# Side-chain swaps in an antibody Fv against a mannitol-specific IIA protein

The target, a bacterial mannitol-specific phosphotransferase enzyme IIA component: MSEILSRETIRLGLTATDKTDAITQCGSLLVAVGAVTQPYADAMFEREHQVPTYLGEGVAIPHGTNESREHIQRTCLGFLQFPGGVDWDGERVFVCIPIASRGEEHVEILGELAEVLMDPDAAAQLRTTTDPDDVLRLLGAFGKEN

The starting antibody Fv: VH: QVQLVQSGAEVKKPGSSVKVSCKASGGFFLFSHISWVRQAPGQGLEWMGSIFPFNGKTNYAQKFQGRVTITADESTSTAYMELSSLRSEDTAVYYCARLIYDDNEHWGQGTLVTVSS VL: DIQMTQSPSSVSASVGDRVTITCRASQGVDYYLNWYQQKPGKAPKLLIYAAKVLQSGVPSRFSGSGSGTDFTLTISSLQPEDFATYYCQQLYKLATFGQGTKVEIK

Predicted complex (target, then binder):
Amino acid sequence: MSEILSRETIRLGLTATDKTDAITQCGSLLVAVGAVTQPYADAMFEREHQVPTYLGEGVAIPHGTNESREHIQRTCLGFLQFPGGVDWDGERVFVCIPIASRGEEHVEILGELAEVLMDPDAAAQLRTTTDPDDVLRLLGAFGKEN
Amino acid sequence: QVQLVQSGAEVKKPGSSVKVSCKASGGFFLFSHISWVRQAPGQGLEWMGSIFPFNGKTNYAQKFQGRVTITADESTSTAYMELSSLRSEDTAVYYCARLIYDDNEHWGQGTLVTVSS
Amino acid sequence: DIQMTQSPSSVSASVGDRVTITCRASQGVDYYLNWYQQKPGKAPKLLIYAAKVLQSGVPSRFSGSGSGTDFTLTISSLQPEDFATYYCQQLYKLATFGQGTKVEIK
């Protein structure tokens, strides 16, 4: 199984000035690792205005519009942690998990994320950890050894 | 293949309650935002409230606060809207609408609720 | 609740006409603005979200513009299937529909 979350896509201890900046950082990460091209990253702002991607437990899952799927090069998750929090329409977001997914993989990704985020202790650790290995362990369904 | 199937039409007396169901198929129910919208005969659309099943968070329009309860049952992929203390002005078609991650907004077929003495 | 005021309440137009519908919010709603089309006896259909983004499968003759408090839906060349009632909806705080604009054949 291809690795969709790796150390390459984990960034801890970040800061963002606002929601737009946080989504920009998410899109830039996915572009930088070659998972998407710029039109996908641009579409993430449009998608956020359709329905906010905040899930609860301080987590958002920024992703592009349906029309932008052609700009995904490979399935990929990022993990961007903002320990100081980011204002998200009156909520506070501490973790963004940007999603690039094609085909039927997106249903599996959402199911695995739901299982992890429904555990308040796991969600709290993701918001506060300084160790990327904790992220890989807690989100182990998306990664594989090395 | 995303579908929303609502329960059938109902005739109710003033002062009673109605509970309309909205069964979803396809997509991932927990991450679906489900809204309830009604339309009285010859009138415009009126948003009543919504639920996000993942965290159970509900929002209600001020007009319906205290009379409407929206719930979701993940095990059956079904959302419910219950409206209490019915009056004749509550006669309307009630729609559920669902927005799913990576898909279009989908609407149920509508449920006519008639309130008459 | 945020109030949404649509104008005009109705438009009488011919096939090929350019039709413009406006929507004003009682306070700023950023881009949190949808446009819907509804035909008699049918559920509403989403045309535009985020003020300007066409929903998949919607013809390019439909366009949306605006942000904040003032929004416009434009049909560049009206087609027979476009005779319907159109609603705006804000989603910035809760949700609120405008009163609707009926587009009918002249």

The target site included helical residues such as Arg47, His49, Gln50, Asn66, Leu110 and Ala114, and loop residues such as Val51, Leu55, Ile61 and His63. Residues are numbered sequentially along each chain, without an antibody numbering scheme.

All structures and effects on binding here were predictions, plausible at best and never measured. Each candidate was compared with the baseline, the best design up to that point. The starting Fv had no reliable placement on the target, so its residues had no assignable contacts.

## Candidate 1

Heavy-chain Phe54 was changed to Trp in CDR-H2, and light-chain Val53 to His in CDR-L2. The pair was computed to be unfavorable. The larger indole and the polar imidazole left the Fv unplaced, so no contact explained the decline.

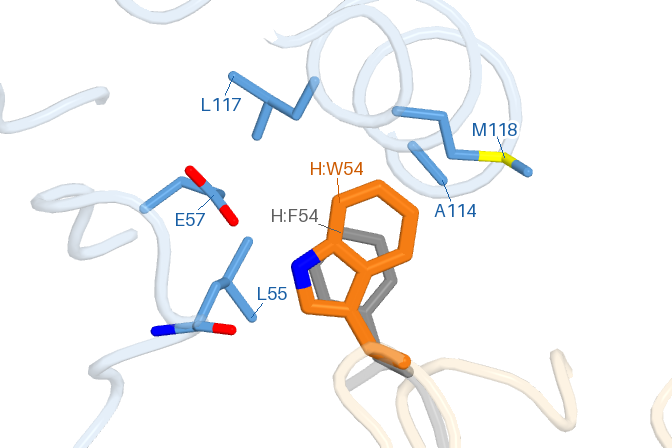
Heavy-chain Phe54 to Trp with the target's Leu55, Ala114, Leu117 and Met118; close-ups show old side chains in gray, new ones in orange and target residues in blue. These views use one predicted model apiece and draw its polar contacts as dashes; the discussion ignores those that don't recur across predictions.

## Candidate 2

Two light-chain swaps followed, Tyr31 to His in CDR-L1 and Gln55 to Leu in CDR-L2. This was a poorer predicted binder. One swap shrank an aromatic ring and the other removed an amide's hydrogen-bonding capacity, but the orientation remained too uncertain to assess either.

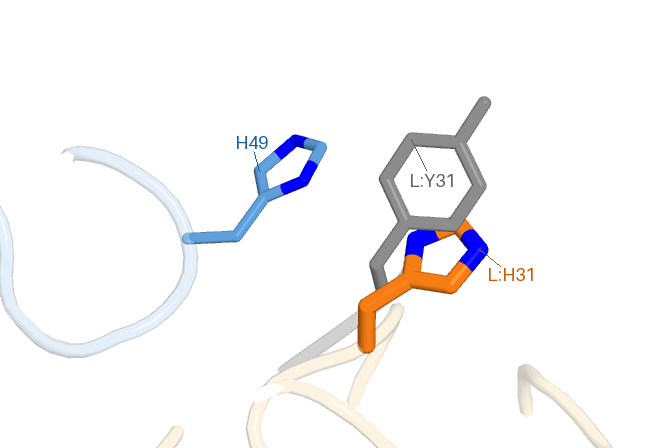
Light-chain Tyr31 to His, with the target's His49.

## Candidate 3

This candidate combined heavy-chain Phe31 to Val in CDR-H1 with heavy-chain Leu99 to Tyr in CDR-H3. The computed effect was unfavorable. Aromatic bulk had in effect moved from one loop to another, without yielding a defined interface.

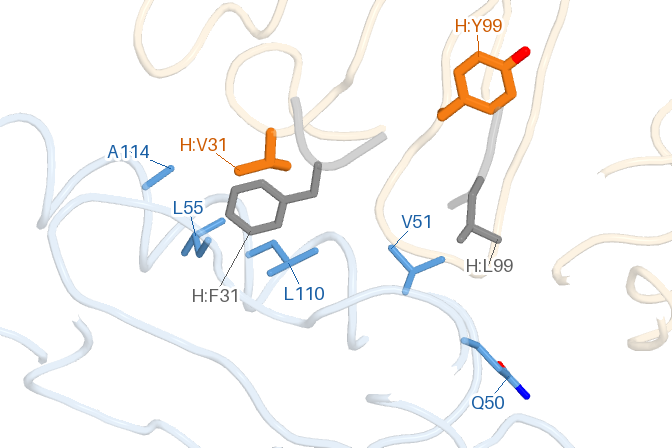
Heavy-chain Phe31 to Val and Leu99 to Tyr, with the target's Gln50, Val51, Leu55, Leu110 and Ala114.

## Candidate 4

Neighboring CDR-L1 residues were altered, light-chain Tyr31 to Thr and Tyr32 to Phe. A poorer predicted binder resulted, again without a dependable orientation. Thr keeps a hydroxyl and loses the ring, while Phe does the reverse; which loss mattered was unclear.

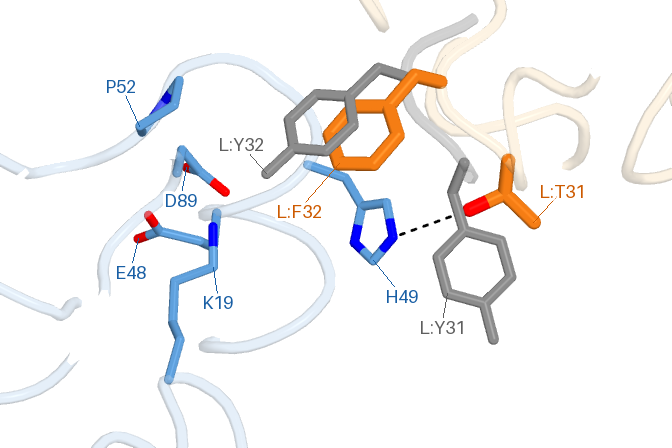
Light-chain Tyr31 to Thr and Tyr32 to Phe, with the target's Lys19, His49 and Pro52.

## Candidate 5

Heavy-chain Leu99 to Val was paired with light-chain Ala50 to Met in CDR-L2. Together they were computed to be unfavorable. Both positions stayed nonpolar, so size or shape may have mattered, although no trustworthy contacts supported that inference.

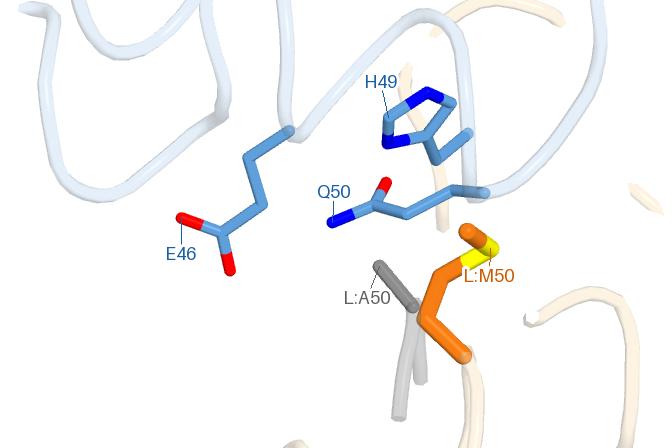
Light-chain Ala50 to Met, with the target's Glu46, His49 and Gln50.

## Candidate 6

Within CDR-H3, the swaps were heavy-chain Tyr101 to Met and Asp103 to Tyr. The Fv became a poorer predicted binder and stayed unplaced. A flexible chain had replaced a flat ring, and a bulky ring a compact acid, for an effect that could not be traced to either.

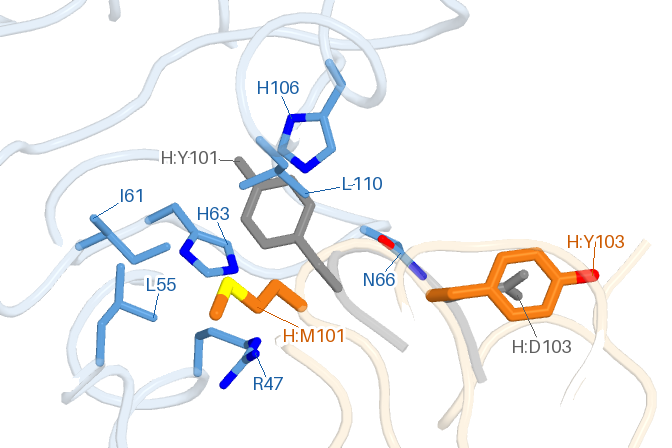
Heavy-chain Tyr101 to Met and Asp103 to Tyr, with the target's Arg47, Ile61, His63, Asn66 and Leu110.

## Candidate 7

Heavy-chain Phe54 to Tyr came with heavy-chain Asp102 to His in CDR-H3. The combination was computed to be unfavorable. It added a hydroxyl to a nonpolar ring and removed a negative charge, but left no credible interface in which to judge them.

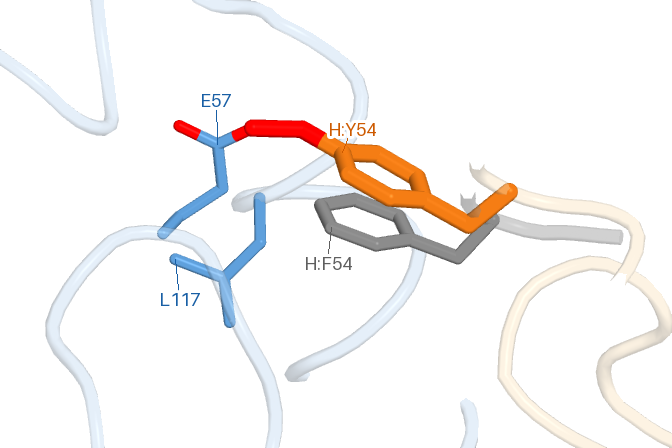
Heavy-chain Phe54 to Tyr, with the target's Glu57 and Leu117 and the old binder laid onto the new pose.

## Candidate 8

The swaps were heavy-chain Asp103 to Ser and, in CDR-L2, light-chain Ser56 to Ile. They made a poorer predicted binder. Ser can hydrogen-bond but lacks Asp's charge, and Ile has no polar side-chain group; the docking was too doubtful to show whether this mattered.

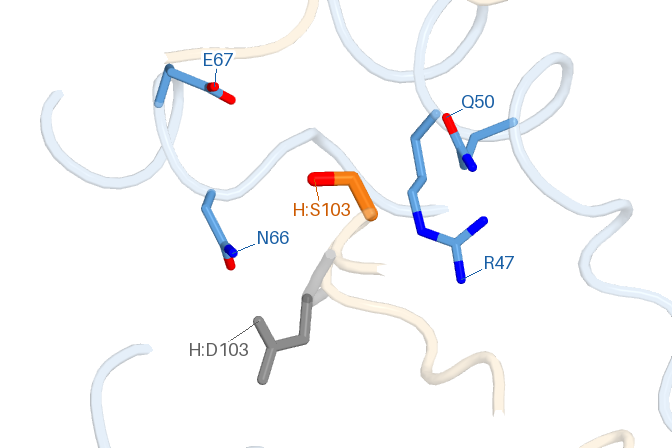
Heavy-chain Asp103 to Ser, with the target's Arg47, Gln50, Asn66 and Glu67 and the old binder laid onto the new pose.

## Candidate 9

Heavy-chain Phe31 to Leu accompanied light-chain Val53 to Ser. The change was computed to be unfavorable, and the placement stayed unresolved. Both swaps reduced nonpolar surface, a possible but unconfirmed reason.

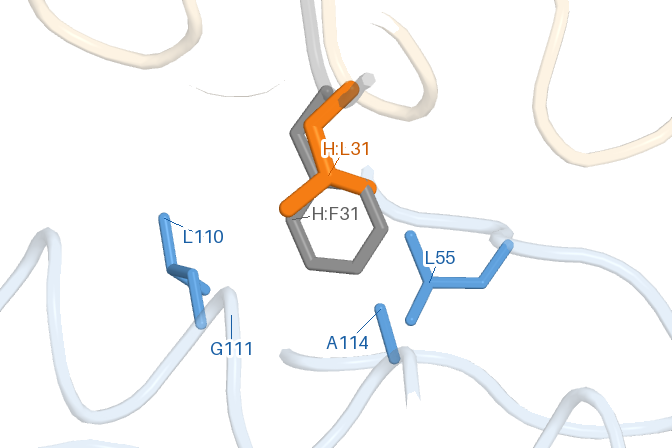
Heavy-chain Phe31 to Leu, with the target's Leu55, Leu110, Gly111 and Ala114.

## Candidate 10

Here heavy-chain Leu99 went to Glu and light-chain Gln55 to Thr. The result was a poorer predicted binder with no settled orientation. Tyr, Val and Glu at heavy-chain position 99 had now all appeared in poorer candidates, suggesting a preference for Leu, though each came with a second swap.

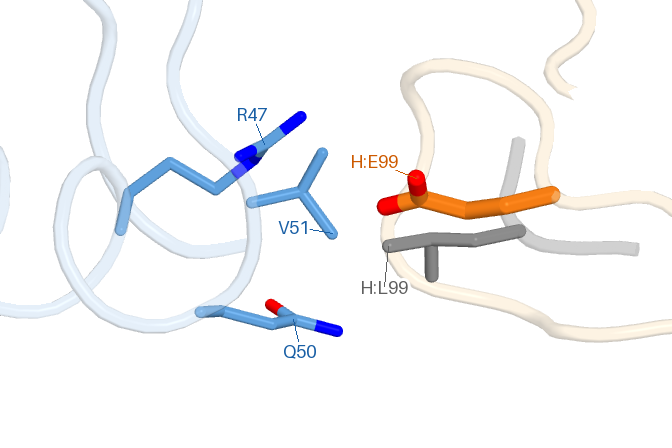
Heavy-chain Leu99 to Glu, with the target's Arg47, Gln50 and Val51.

## Candidate 11

In CDR-L2, light-chain Val53 was changed to Arg and Leu54 to Gly. This pair was computed to be unfavorable. Arg adds a positive charge and Gly tends to loosen a backbone, but no reliable contacts accounted for the result.

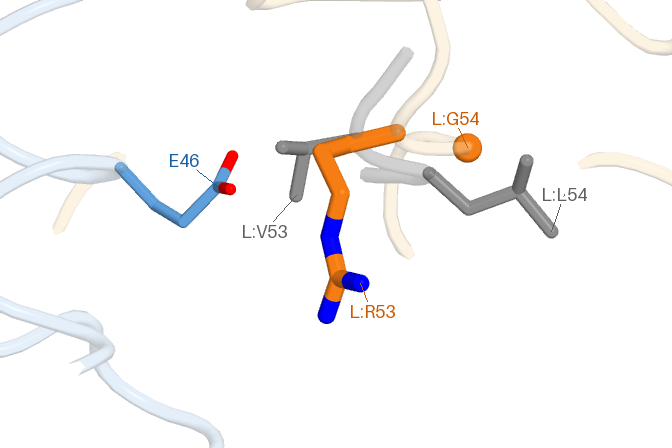
Light-chain Val53 to Arg and Leu54 to Gly, with the target's Glu46.

## Candidate 12

Heavy-chain Phe31 to Asp was combined with heavy-chain Asp102 to Arg. This gave a poorer predicted binder. Charging a nonpolar position and reversing a charge elsewhere did not anchor the Fv, and the starting design remained the baseline.

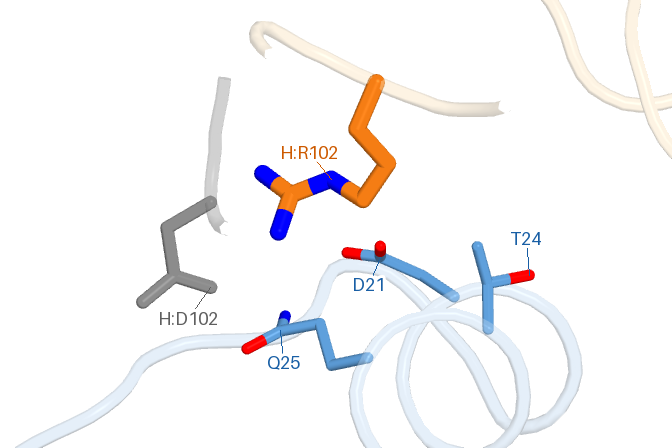
Heavy-chain Asp102 to Arg, with the target's Asp21, Thr24 and Gln25 and the old binder laid onto the new pose.

## Candidate 13

Heavy-chain Asn55 was changed to Ser in CDR-H2, and heavy-chain Tyr101 to Phe in CDR-H3. Neither old residue had a known partner on the target. The pair was computed to be strongly favorable, and this candidate became the baseline.

The Fv now had a well-defined placement. Heavy-chain Phe101 lay against the target's Thr53, Leu55, Ile61, His63 and Leu110, and made a backbone hydrogen bond to His63. Heavy-chain Ser55 only grazed the target's Leu55.

A largely nonpolar pocket plausibly suited a flat ring without a hydroxyl, since burying an unpaired polar group is costly. That reading also fitted Met in candidate 6, which had no ring. The contacts pointed to Phe101, but neither swap was tested alone.

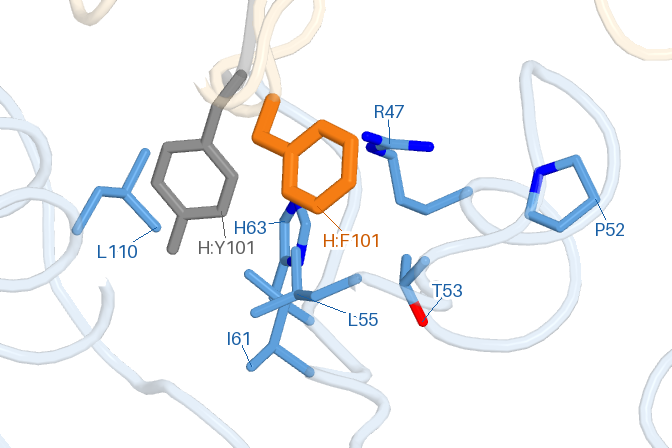
Heavy-chain Tyr101 to Phe, with the target's Thr53, Leu55, Ile61, His63 and Leu110.

## Candidate 14

The swaps were heavy-chain Phe28 to Ser in CDR-H1 and heavy-chain Phe52 to Leu in CDR-H2. Phe28 had rested on the target's Leu110, Gly111 and Ala114, and Phe52 on the target's Leu55.

This was a much poorer predicted binder, and the defined placement was lost. Gly and Ala leave a shallow patch on a helix that a broad ring can cover and Ser cannot, while Leu offers less surface than Phe. Reduced nonpolar packing was the likely cause, although the two losses could not be separated.

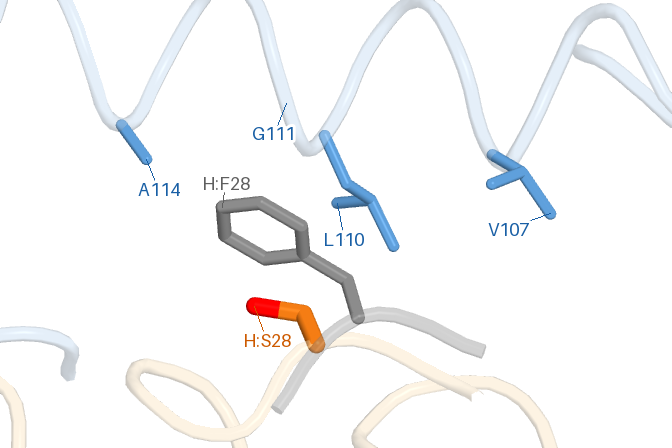
Heavy-chain Phe28 to Ser, with the target's Val107, Leu110, Gly111 and Ala114.

## Candidate 15

Heavy-chain Asp103 to Gln was paired with light-chain Ser56 to Tyr. Asp103 had made a backbone hydrogen bond to the target's Gln50, lain against Thr65 and Asn66, and hydrogen-bonded to the Asn66 backbone, while sitting near the like-charged Glu67. Light-chain Ser56 had made a backbone hydrogen bond to that same glutamate.

The pair was computed to be strongly unfavorable, and the Fv could no longer be placed. Any relief of charge repulsion was apparently outweighed. The short carboxylate may have fitted its hydrogen-bonding partners better than Gln, or the earlier Tyr and Ser. Alternatively, bulk at light-chain position 56, whether Tyr or the earlier Ile, may have been hard to accommodate.

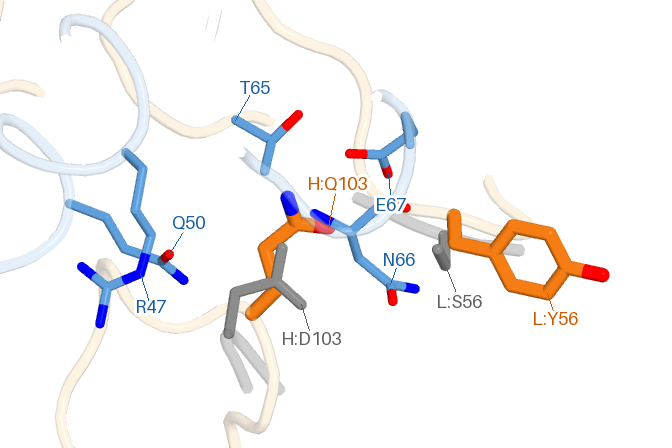
Heavy-chain Asp103 to Gln and light-chain Ser56 to Tyr, laid onto the earlier design's pose, with the target's Gln50, Thr65, Asn66 and Glu67.

## Candidate 16

Heavy-chain Ile100 was changed to Glu in CDR-H3, and light-chain Tyr31 to Lys. Ile100 had only brushed the target's Arg47, and Tyr31 had leaned on the target's His49. The candidate was a much better predicted binder and became the baseline.

The new residues kept the same partners, Glu100 lightly touching Arg47 and Lys31 lying against His49. The shifts came elsewhere. Heavy-chain Phe101 gained a backbone hydrogen bond to the target's Arg47 and packing with Ile99 and His106, while leaving Thr53 and Leu55. A salt bridge from heavy-chain Lys57 to the target's Glu91 disappeared.

Phe101 may have settled into a better fit, and Glu100 may have been drawn to Arg47, although no salt bridge formed. The swapped residues' own contacts did not explain the gain, and neither could be credited alone.

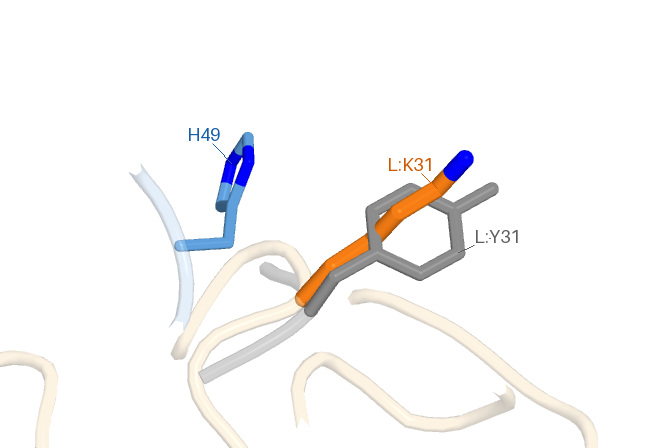
Light-chain Tyr31 to Lys, with the target's His49.

## Candidate 17

Heavy-chain Leu30 to Ile in CDR-H1 came with light-chain Ala50 to Ile. Leu30 had been in slight contact with the target's Ala114, and Ala50 had sat against the target's His49.

The computed effect was strongly unfavorable, and the orientation became uncertain again. Light-chain position 50 may have had room for little more than a methyl group, consistent with Met in candidate 5. Branching close to the backbone at heavy-chain position 30 could also have disturbed its loop.

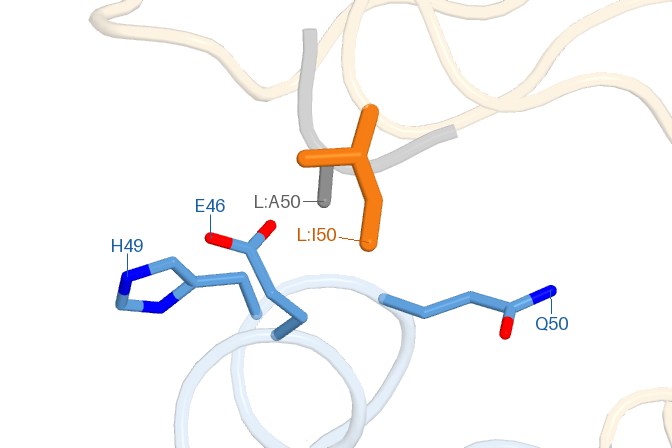
Light-chain Ala50 to Ile, with the target's Glu46, His49 and Gln50.

## The best design and the target's preferences

Candidate 16 was the best overall: VH: QVQLVQSGAEVKKPGSSVKVSCKASGGFFLFSHISWVRQAPGQGLEWMGSIFPFSGKTNYAQKFQGRVTITADESTSTAYMELSSLRSEDTAVYYCARLEFDDNEHWGQGTLVTVSS VL: DIQMTQSPSSVSASVGDRVTITCRASQGVDKYLNWYQQKPGKAPKLLIYAAKVLQSGVPSRFSGSGSGTDFTLTISSLQPEDFATYYCQQLYKLATFGQGTKVEIK

It carried heavy-chain Asn55 to Ser, Ile100 to Glu and Tyr101 to Phe, together with light-chain Tyr31 to Lys. It was a far better predicted binder than the start, with a confidently modelled interface.

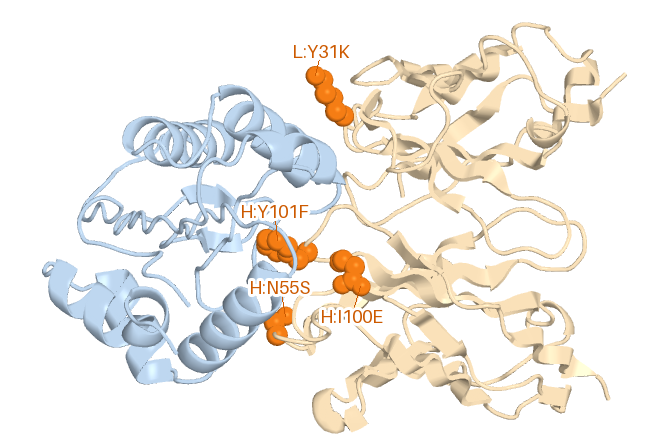
The final complex, with the target in pale blue, the binder in pale orange and side chains that differ from the start as orange spheres.

The predictions favored nonpolar rings on the heavy chain. Phe101 sat among the target's Ile61, His63, Ile99, His106 and Leu110, with backbone hydrogen bonds to Arg47 and His63. Heavy-chain Phe28, Phe31, Phe52 and Phe54 together covered the target's Leu55 and the helical face from Leu110 to Met118, while heavy-chain Leu99 met Gln50 and Val51.

Short polar side chains suited the adjoining edge. Heavy-chain Asp102 formed a salt bridge with the target's Arg69, and heavy-chain Asp103 and Asn104 hydrogen-bonded to its Asn66. Light-chain Asp30, Lys31, Tyr32 and the small Ala50 surrounded the target's His49, with Asp30 hydrogen-bonding to it and Tyr32 to the target's Lys19.

The predictions argued against shrinking the heavy-chain phenylalanines or making them polar, replacing Asp102 or Asp103, and adding bulk at light-chain positions 50 and 56. Because every swap had a partner, and many were tried on an unplaced Fv, these preferences were firmer for the combinations than for any single residue.